# Fitting a minibinder to GreA

The surface this binder covers on the transcription elongation factor GreA is mostly helical, with nonpolar side chains lying among charged ones and a short strand and loop alongside.

Target sequence: MTHKIELTREGFTRLQQNLEREYQRLEEARRVVQEQMHANENESMGLADAQRELVSIQDRIADIEETLAQAVLIEHKEGDGAGPARLGSVVTLLDEATGRELKLQLVSPPEASATPGQVPRVSTESPVGRALLGRTPGEIFEVDLGKRRPTYRVVSITA

Starting binder, 63 residues: PSPFVRAAIANHVGILMLWKKNGSLGGLMQFRRKFERFLREFLPDAEADRILAEGMRAVLASN

Predicted structure:
């Protein structure tokens, strides 16, 4: 289950800081569980809540650890590369919130349903494709995906 | 080893250092097992043993 996760240096540092905070929360949560174990039986709902919080923290820690352990740091240079993005362009985007990169190729709708390649194909009519068309390296834009509205930076464009 | 494996080794050692900084021996030893599992997935046992020992020495020597 080991796979490469691309992060910026800033994203990696942010996750390390989050992990340190979660470690502190873990110790606090363990103390709360211990305190609830010494409470009388009429407070059993407090113990269940404390245990659920402890598990939640442990799960978040495990996720951050997996991400950091498999991270490969990537460099970004604002405005690097060719532009603007057009049909056939291979574009590298940076998710500004997570520091993850994604690489995709802008294709026509029929090509989007074609055989999977080394680089995911994204239709020019999709939300991401529509927002990306005409952009140049260095531009930041938001995409409405319904339940999420990620913000991307165009890292590079290869024709 | 590949650039990915080298980076992953360094990242695992970094996480072990965070556990040591936190002062949790249990967390340190639990994550050490995850590090060992990773090493044996990608490297022969002899190399995995050597890298694990070197990594743990570096962690225990850290401030």
């Amino acid at each position: 289950m080991t796979h490469k996760i691309e992060l910026t240096r800033e994203g990696f540092t942010r996750l390390q800081q989050n992990l340190e905070r979660e470690y502190q929360r873990l110790e606090e949560a363990r103390r709360v569980v211990q305190e609830q174990m010494h409470a009388n039986e009429n407070e059993s709902m407090g113990l269940a809540d404390a245990q659920r919080e402890l598990v939640s923290i442990q799960d978040r820690i495990a996720d951050i650890e997996e991400t950091l352990a498999q991270a490969v740091l990537i460099e970004h240079k604002e405005g690097d590369g060719a532009g603007p993005a057009r049909l056939g362009s291979v574009v590298t985007l940076l998710d500004e919130a997570t520091g993850r990169e994604l690489k995709l190729q802008l294709v026509s709708p029929p090509e989007a349903s074609a055989t999977p390649g080394q680089v995911p194909r994204v239709s020019t009519e999709s939300p991401v494709g529509r927002a990306l068309l005409g952009r140049t390296p260095g531009e930041i834009f938001e995409v409405d995906l319904g339940k999420r509205r990620p913000t991307y930076r165009v890292v590079s464009i290869t024709a | 080893p590949s650039p990915f494996v080298r980076a992953a080794i360094a990242n695992h050692v970094g996480i072990l250092m965070l556990w040591k900084k936190n002062g949790s021996l249990g967390g340190l030893m639990q994550f050490r097992r995850k590090f060992e599992r990773f090493l044996r997935e990608f490297l022969p046992d002899a190399e995995a043993d050597r890298i694990l020992a070197e990594g743990m020495r570096a962690v225990l020597a850290s401030n």

The binder's first helix makes most of the contacts, supported by its second. Each design is compared with the baseline, the best binder so far, and swapped residues always belong to the binder. All structures and binding effects here are computed, and would take experiments to confirm.

## 1. Ile15→Arg and Phe38→Leu

Ile15→Arg with Phe38→Leu is predicted to fall far short of the baseline. Ile15 rests against GreA's Glu65, Leu68 and Ala69, while Phe38 makes no lasting contact. Arginine may be too long and polar here, but the variant has no reliable bound structure to check.

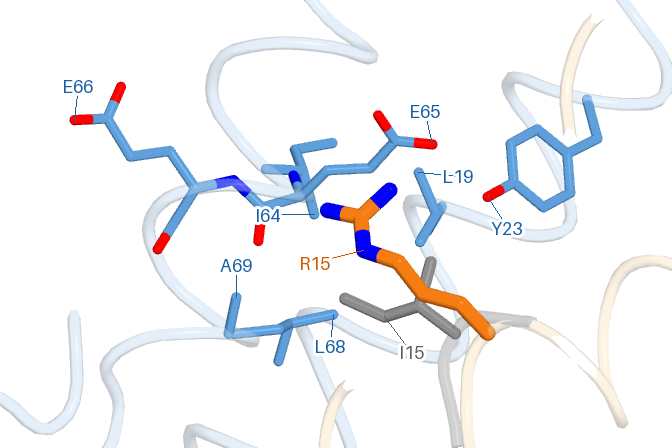
Ile15→Arg overlaid on the baseline near GreA's Glu65, Leu68 and Ala69, with the old side chain gray, the new orange and target residues blue. Dashes in these pictures mark polar contacts in a single prediction; the discussion ignores those that don't recur across predictions.

## 2. Leu18→Ile

Versus the baseline, Leu18→Ile is predicted to bind much worse. The first-helix leucine touches GreA's Glu20, and with isoleucine the binder's placement becomes uncertain. The two are equal in size, so branching nearer the backbone is a plausible cause.

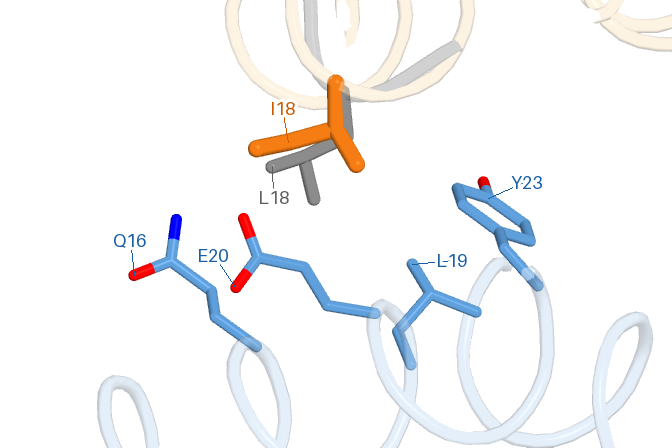
Leu18→Ile overlaid on the baseline near GreA's Leu19, Glu20 and Tyr23.

## 3. Phe31→Tyr

If you make Phe31→Tyr, predicted binding drops sharply. This second-helix ring lies against GreA's Glu65. An added hydroxyl may crowd that spot, though no dependable complex emerges to show it.

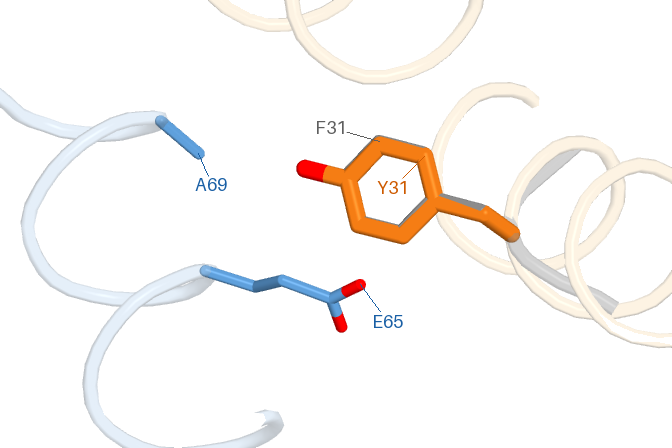
Phe31→Tyr overlaid on the baseline near GreA's Glu65 and Ala69.

## 4. Ala7→Gln and Phe38→Asn

Consider Ala7→Gln with Phe38→Asn, which greatly worsens modelled binding. Ala7 only grazes GreA's Ala71 and Phe38 has no regular partner on the target, so the contacts don't explain why the binder loses its clear placement.

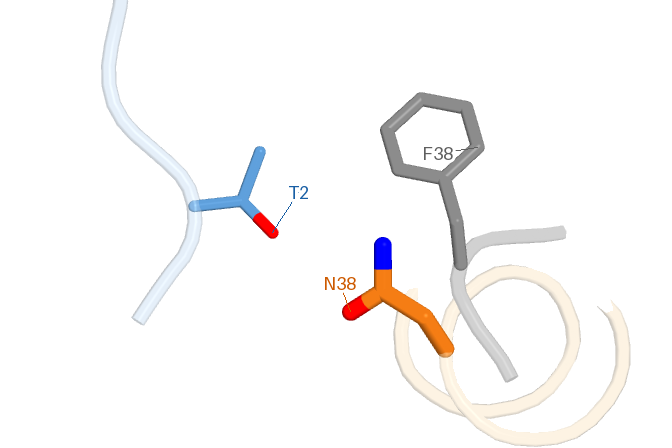
Phe38→Asn overlaid on the baseline near GreA's Thr2.

## 5. Ala8→Met and His12→Met

If the binder takes on Ala8→Met and His12→Met, its engagement is expected to be badly impaired. In the first helix, Ala8 brushes GreA's Ala69 and His12 sits against it. Two long methionines may not fit there, and the variant docks unconvincingly.

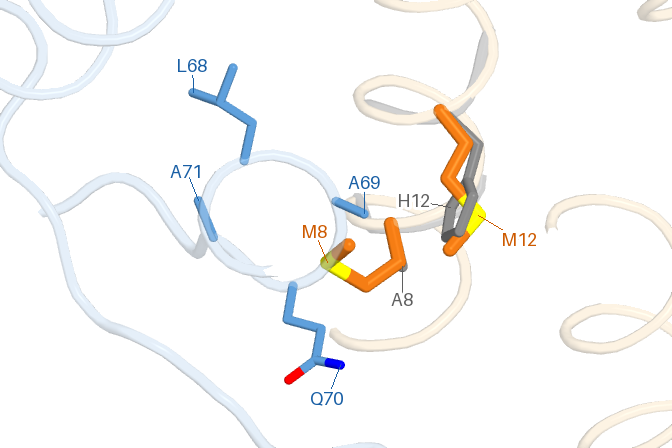
Ala8→Met and His12→Met overlaid on the baseline near GreA's Ala69 and Gln70.

## 6. Ala8→Leu and Asn22→Phe

Ala8→Leu with Asn22→Phe trails the baseline by a wide predicted margin. Asn22 leans on GreA's Tyr23, and Ala8 skims its Ala69. Both swaps add greasy bulk, and either could account for the unsettled docking.

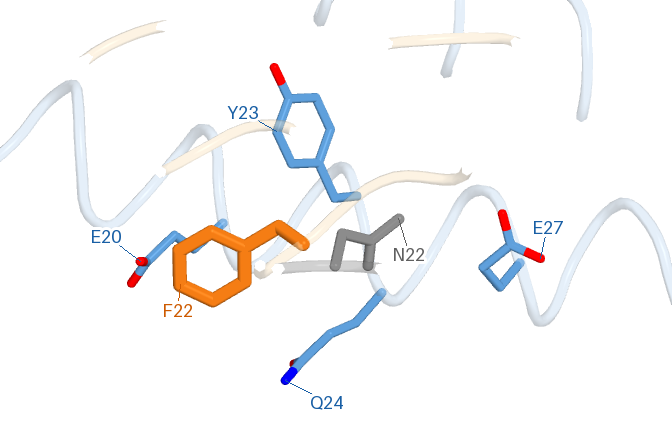
Asn22→Phe overlaid on the baseline near GreA's Tyr23 and Glu27.

## 7. Ile15→Phe and Trp19→Asn

Compared with the baseline, Ile15→Phe with Trp19→Asn is predicted to bind far worse, with no clear placement. Trp19 hydrogen-bonds to GreA's Tyr23 and Glu65 and lies against its Tyr23 and Leu26. Asparagine probably cannot span that surface, while phenylalanine may overfill the isoleucine's site.

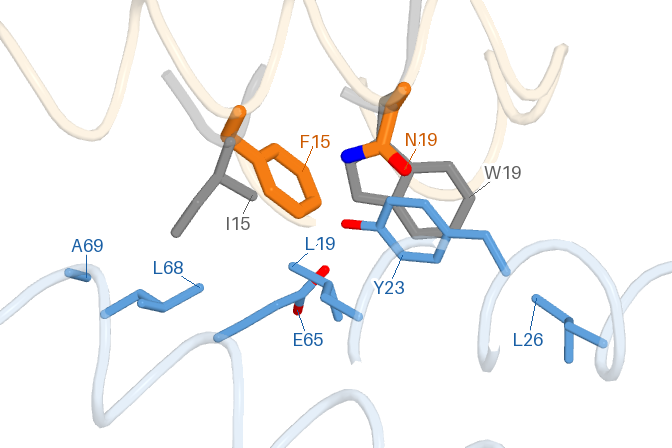
Ile15→Phe and Trp19→Asn overlaid on the baseline near GreA's Tyr23, Leu26 and Glu65.

## 8. Ala8→Gln and Gly26→Glu

Make Ala8→Gln and Gly26→Glu, and predicted binding goes up. Gln8 keeps alanine's light touch on GreA's Ala69 and also reaches its Gln70. In the second helix, where glycine had no steady partner, Glu26 just meets GreA's Arg30. Opposite charges may help, but the contacts are faint and neither swap is tested alone. Both join the baseline.

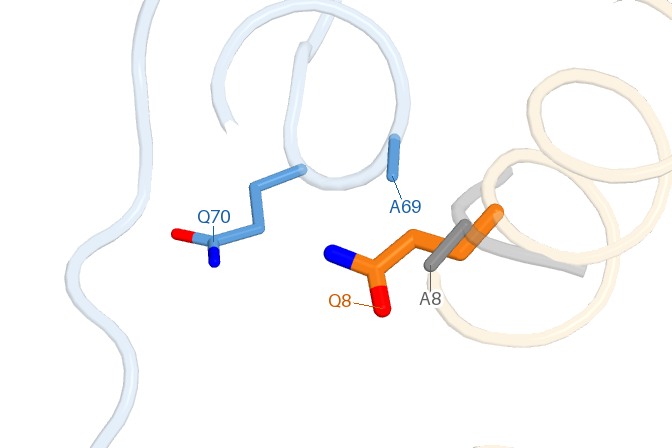
Ala8→Gln beside GreA's Ala69 and Gln70.

## 9. Gln8→Met and Ile15→Lys

Take Gln8→Met with Ile15→Lys, which severely weakens computed binding and leaves the complex ill-defined. Gln8 touches the target only lightly, but Ile15 now nestles among GreA's Leu19, Glu65, Leu68 and Ala69. Burying a charge in this largely nonpolar patch is probably costly, even beside a glutamate.

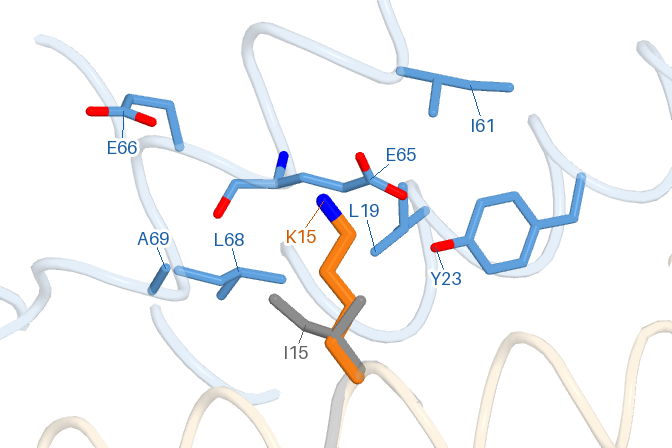
Ile15→Lys overlaid on the baseline near GreA's Leu19, Glu65 and Leu68.

## 10. Gln8→Ile and Ile15→Phe

With Gln8→Ile and Ile15→Phe, engagement is expected to suffer heavily, and no trustworthy complex forms. Binder position 15 stays hydrophobic, hinting that shape matters too, although losing the polar glutamine near GreA's Gln70 could contribute.

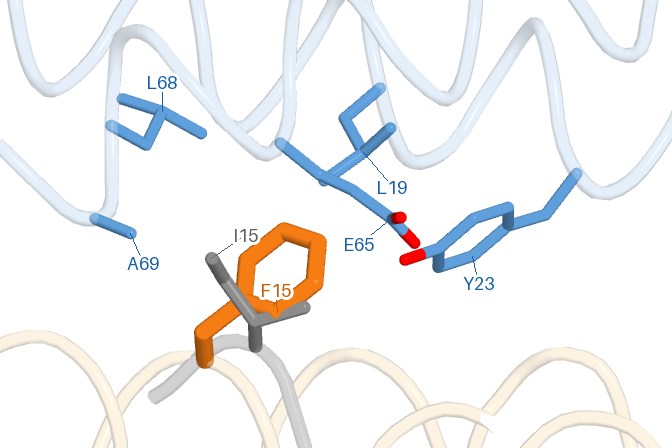
Ile15→Phe overlaid on the baseline near GreA's Leu19, Leu68 and Ala69.

## 11. Asn11→Ser

Asn11→Ser is predicted to underperform the baseline by a long way. This first-helix asparagine hydrogen-bonds to the backbone of GreA's Leu68 and Ala71 and contacts its Phe12 and Ala69. An amide can donate and accept bonds through separate atoms. The shorter serine probably cannot bridge the same gap, which would explain its uncertain docking.

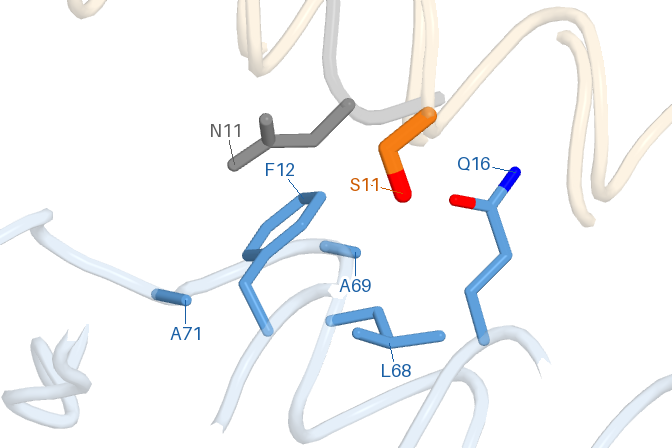
Asn11→Ser beside GreA's Phe12, Leu68 and Ala71.

## 12. Phe31→Tyr and Lys34→Leu

Versus the baseline, Phe31→Tyr with Lys34→Leu is modelled to bind much worse, without a settled position. Both original residues meet GreA's Glu65, the lysine through a salt bridge that leucine cannot form. Tyrosine alone hurts in design 3, so the bridge's own worth remains unclear.

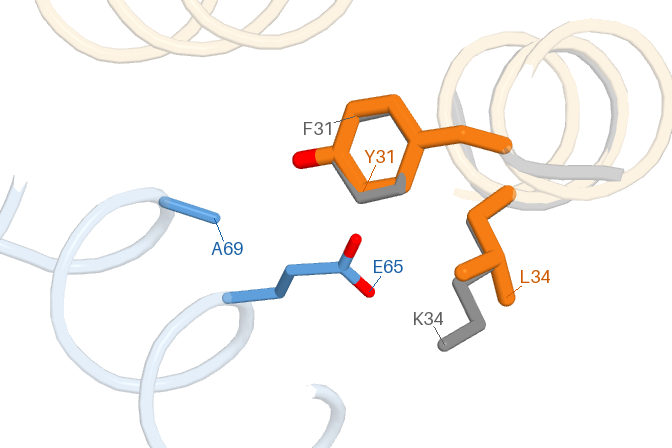
Phe31→Tyr and Lys34→Leu overlaid on the baseline near GreA's Glu65 and Ala69.

## 13. Ala7→Gln and Phe42→Asn

If you make Ala7→Gln and Phe42→Asn, predicted binding rises. Neither original residue holds a steady target contact in the baseline. The longer Gln7 reaches Leu73 on GreA's strand, while Asn42 stays off the interface. That added reach may help, though the effects cannot be separated. The result also points to Phe38→Asn as the likelier trouble in design 4. Both new swaps are carried forward.

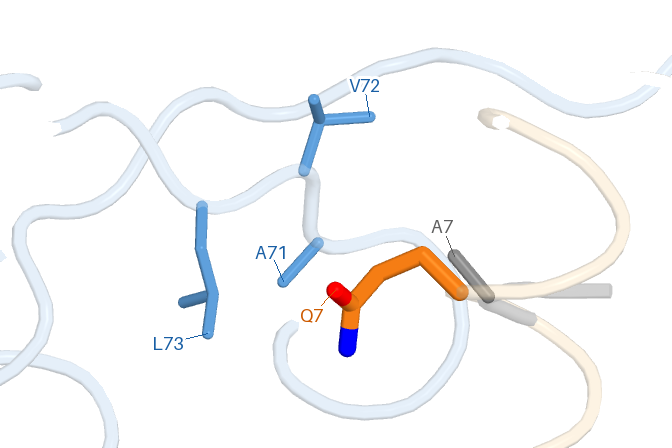
Ala7→Gln beside GreA's Ala71, Val72 and Leu73.

## 14. Gln8→Arg and Leu18→Arg

Consider Gln8→Arg with Leu18→Arg, which sharply lowers modelled binding. Arg8 still hydrogen-bonds to GreA's Gln70, whose backbone the glutamine held. Leu18 covered GreA's Leu19, Glu20 and Tyr23, but Arg18 keeps only the tyrosine. The binder's Ile15, Trp19 and Lys21 also lose packing against GreA's Leu19, Leu26 and Glu20, respectively, suggesting that this stretch of helix loosens.

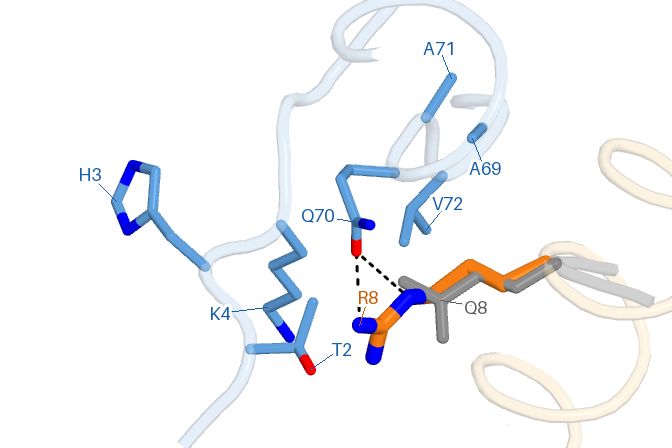
Gln8→Arg beside GreA's His3 and Gln70.

## 15. Asn11→Asp and Phe38→Met

If the binder takes on Asn11→Asp and Phe38→Met, predicted engagement is greatly impaired and its placement doubtful. Aspartate keeps asparagine's shape but cannot donate hydrogen bonds to GreA's backbone, a likely handicap. Phe38 has no lasting target contact, though replacing it could disturb the binder's fold.

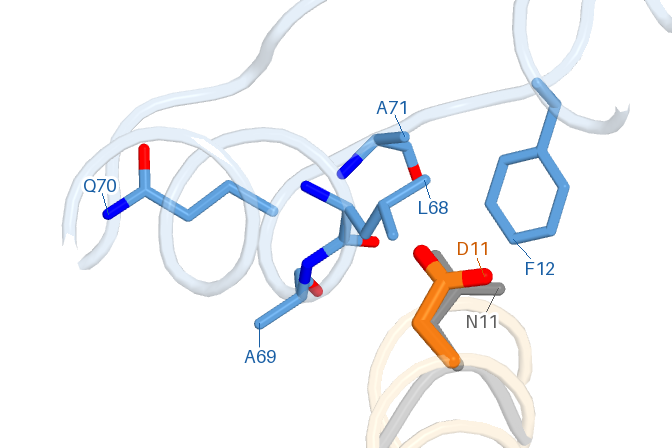
Asn11→Asp overlaid on the baseline near GreA's Phe12, Leu68 and Ala71.

## 16. Ile15→Val and Glu41→Asn

Ile15→Val with Glu41→Asn stands far below the baseline in predicted binding. Valine, one carbon smaller, still meets GreA's Leu19, Glu65 and Leu68 but loses its Ala69. Underfilling is a plausible cause. Binder position 41 has no steady target partner either way, but could act indirectly.

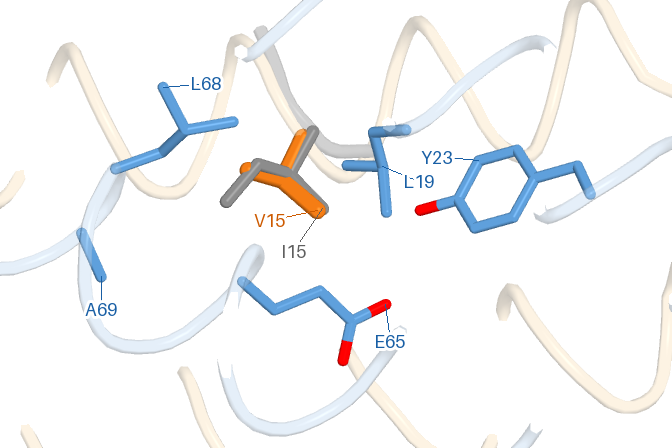
Ile15→Val beside GreA's Leu19, Glu65, Leu68 and Ala69.

## 17. Ile15→Thr and Trp19→Gln

Next to the baseline, Ile15→Thr with Trp19→Gln is expected to bind far more weakly, and cannot be placed reliably. Both replacements are smaller and more polar, and probably give up packing against GreA's Leu19, Tyr23, Leu26 and Leu68.

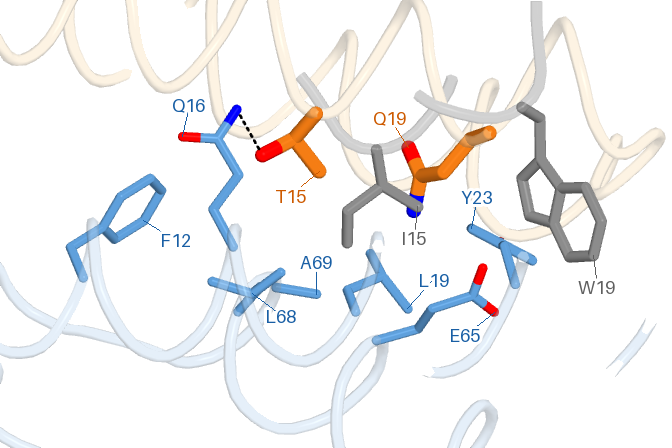
Ile15→Thr and Trp19→Gln beside GreA's Leu19, Tyr23 and Glu65.

## 18. Gln7→Tyr

Make Gln7→Tyr, and computed binding falls steeply. The ring settles on GreA's Val72, whereas glutamine met its Leu73, and the binder's Glu26 gains a salt bridge to GreA's Arg30. Leaving Leu73 may matter, but these contacts don't explain so large a drop.

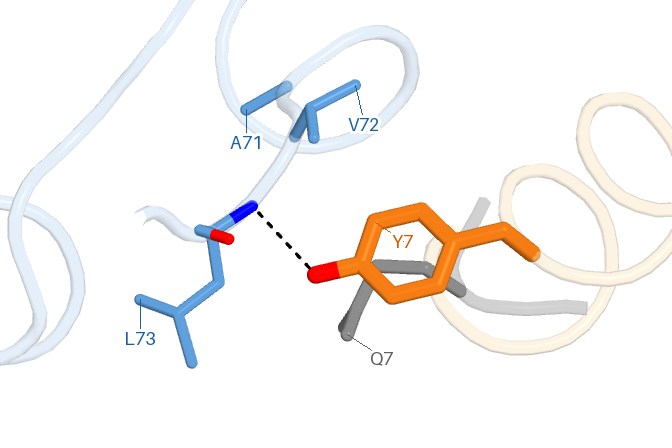
Gln7→Tyr beside GreA's Val72 and Leu73.

## 19. Phe4→Asp

Consider Phe4→Asp, which improves predicted binding. The phenylalanine, early in the first helix, lies against GreA's Lys4 and Val72. Aspartate keeps the valine contact and forms a salt bridge with the lysine, while the binder's Gln8 gains a hydrogen bond to the backbone of GreA's His3. A complementary charge seems to suit this edge better than a ring, and the swap is kept.

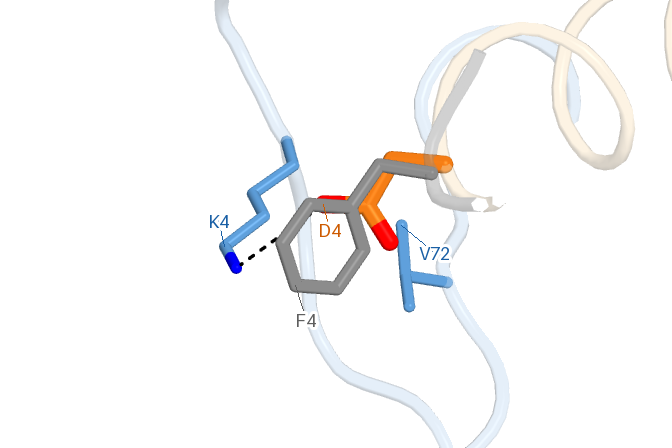
Phe4→Asp beside GreA's Lys4 and Val72.

## What GreA wants from a binder

Design 19 is the best overall. It combines Phe4→Asp, Ala7→Gln, Ala8→Gln, Gly26→Glu and Phe42→Asn, and is predicted to bind far better than the start, through a confidently modelled interface.

Final sequence: PSPDVRQQIANHVGILMLWKKNGSLEGLMQFRRKFERFLRENLPDAEADRILAEGMRAVLASN

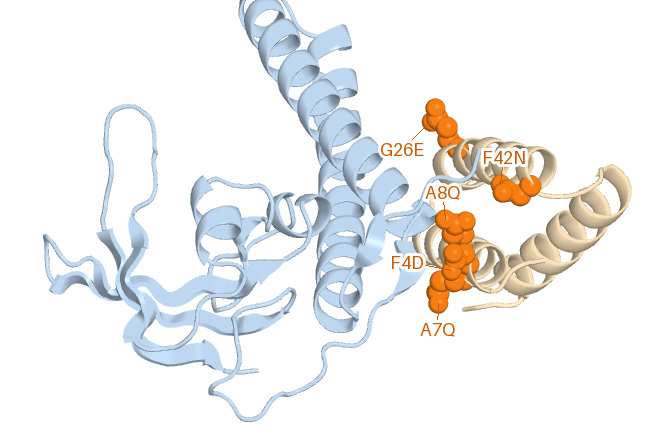
The final complex, with GreA pale blue, the binder pale orange and side chains that differ from the start as orange spheres.

The predictions favor keeping the core of the binder's first helix: the Asn11 amide for GreA's backbone, Ile15 and Leu18 for closely fitted aliphatic packing, and Trp19 for a broad ring that also hydrogen-bonds. On the second helix, they favor Phe31 and a positive Lys34 around GreA's Glu65. Single swaps support binder positions 11, 18 and 31, while the case for 15, 19 and 34 rests on paired ones.

Around that core, they favor polar side chains: Asp4 facing GreA's Lys4, Gln7 and Gln8 reaching its Leu73 and Gln70, and Glu26, which ends up in a salt bridge with its Arg30. Of these gains, only Asp4 is isolated. The predictions argue against adding charge to the nonpolar core, reshaping its side chains, shortening or charging the binder's Asn11, or placing tyrosine at binder positions 7 or 31.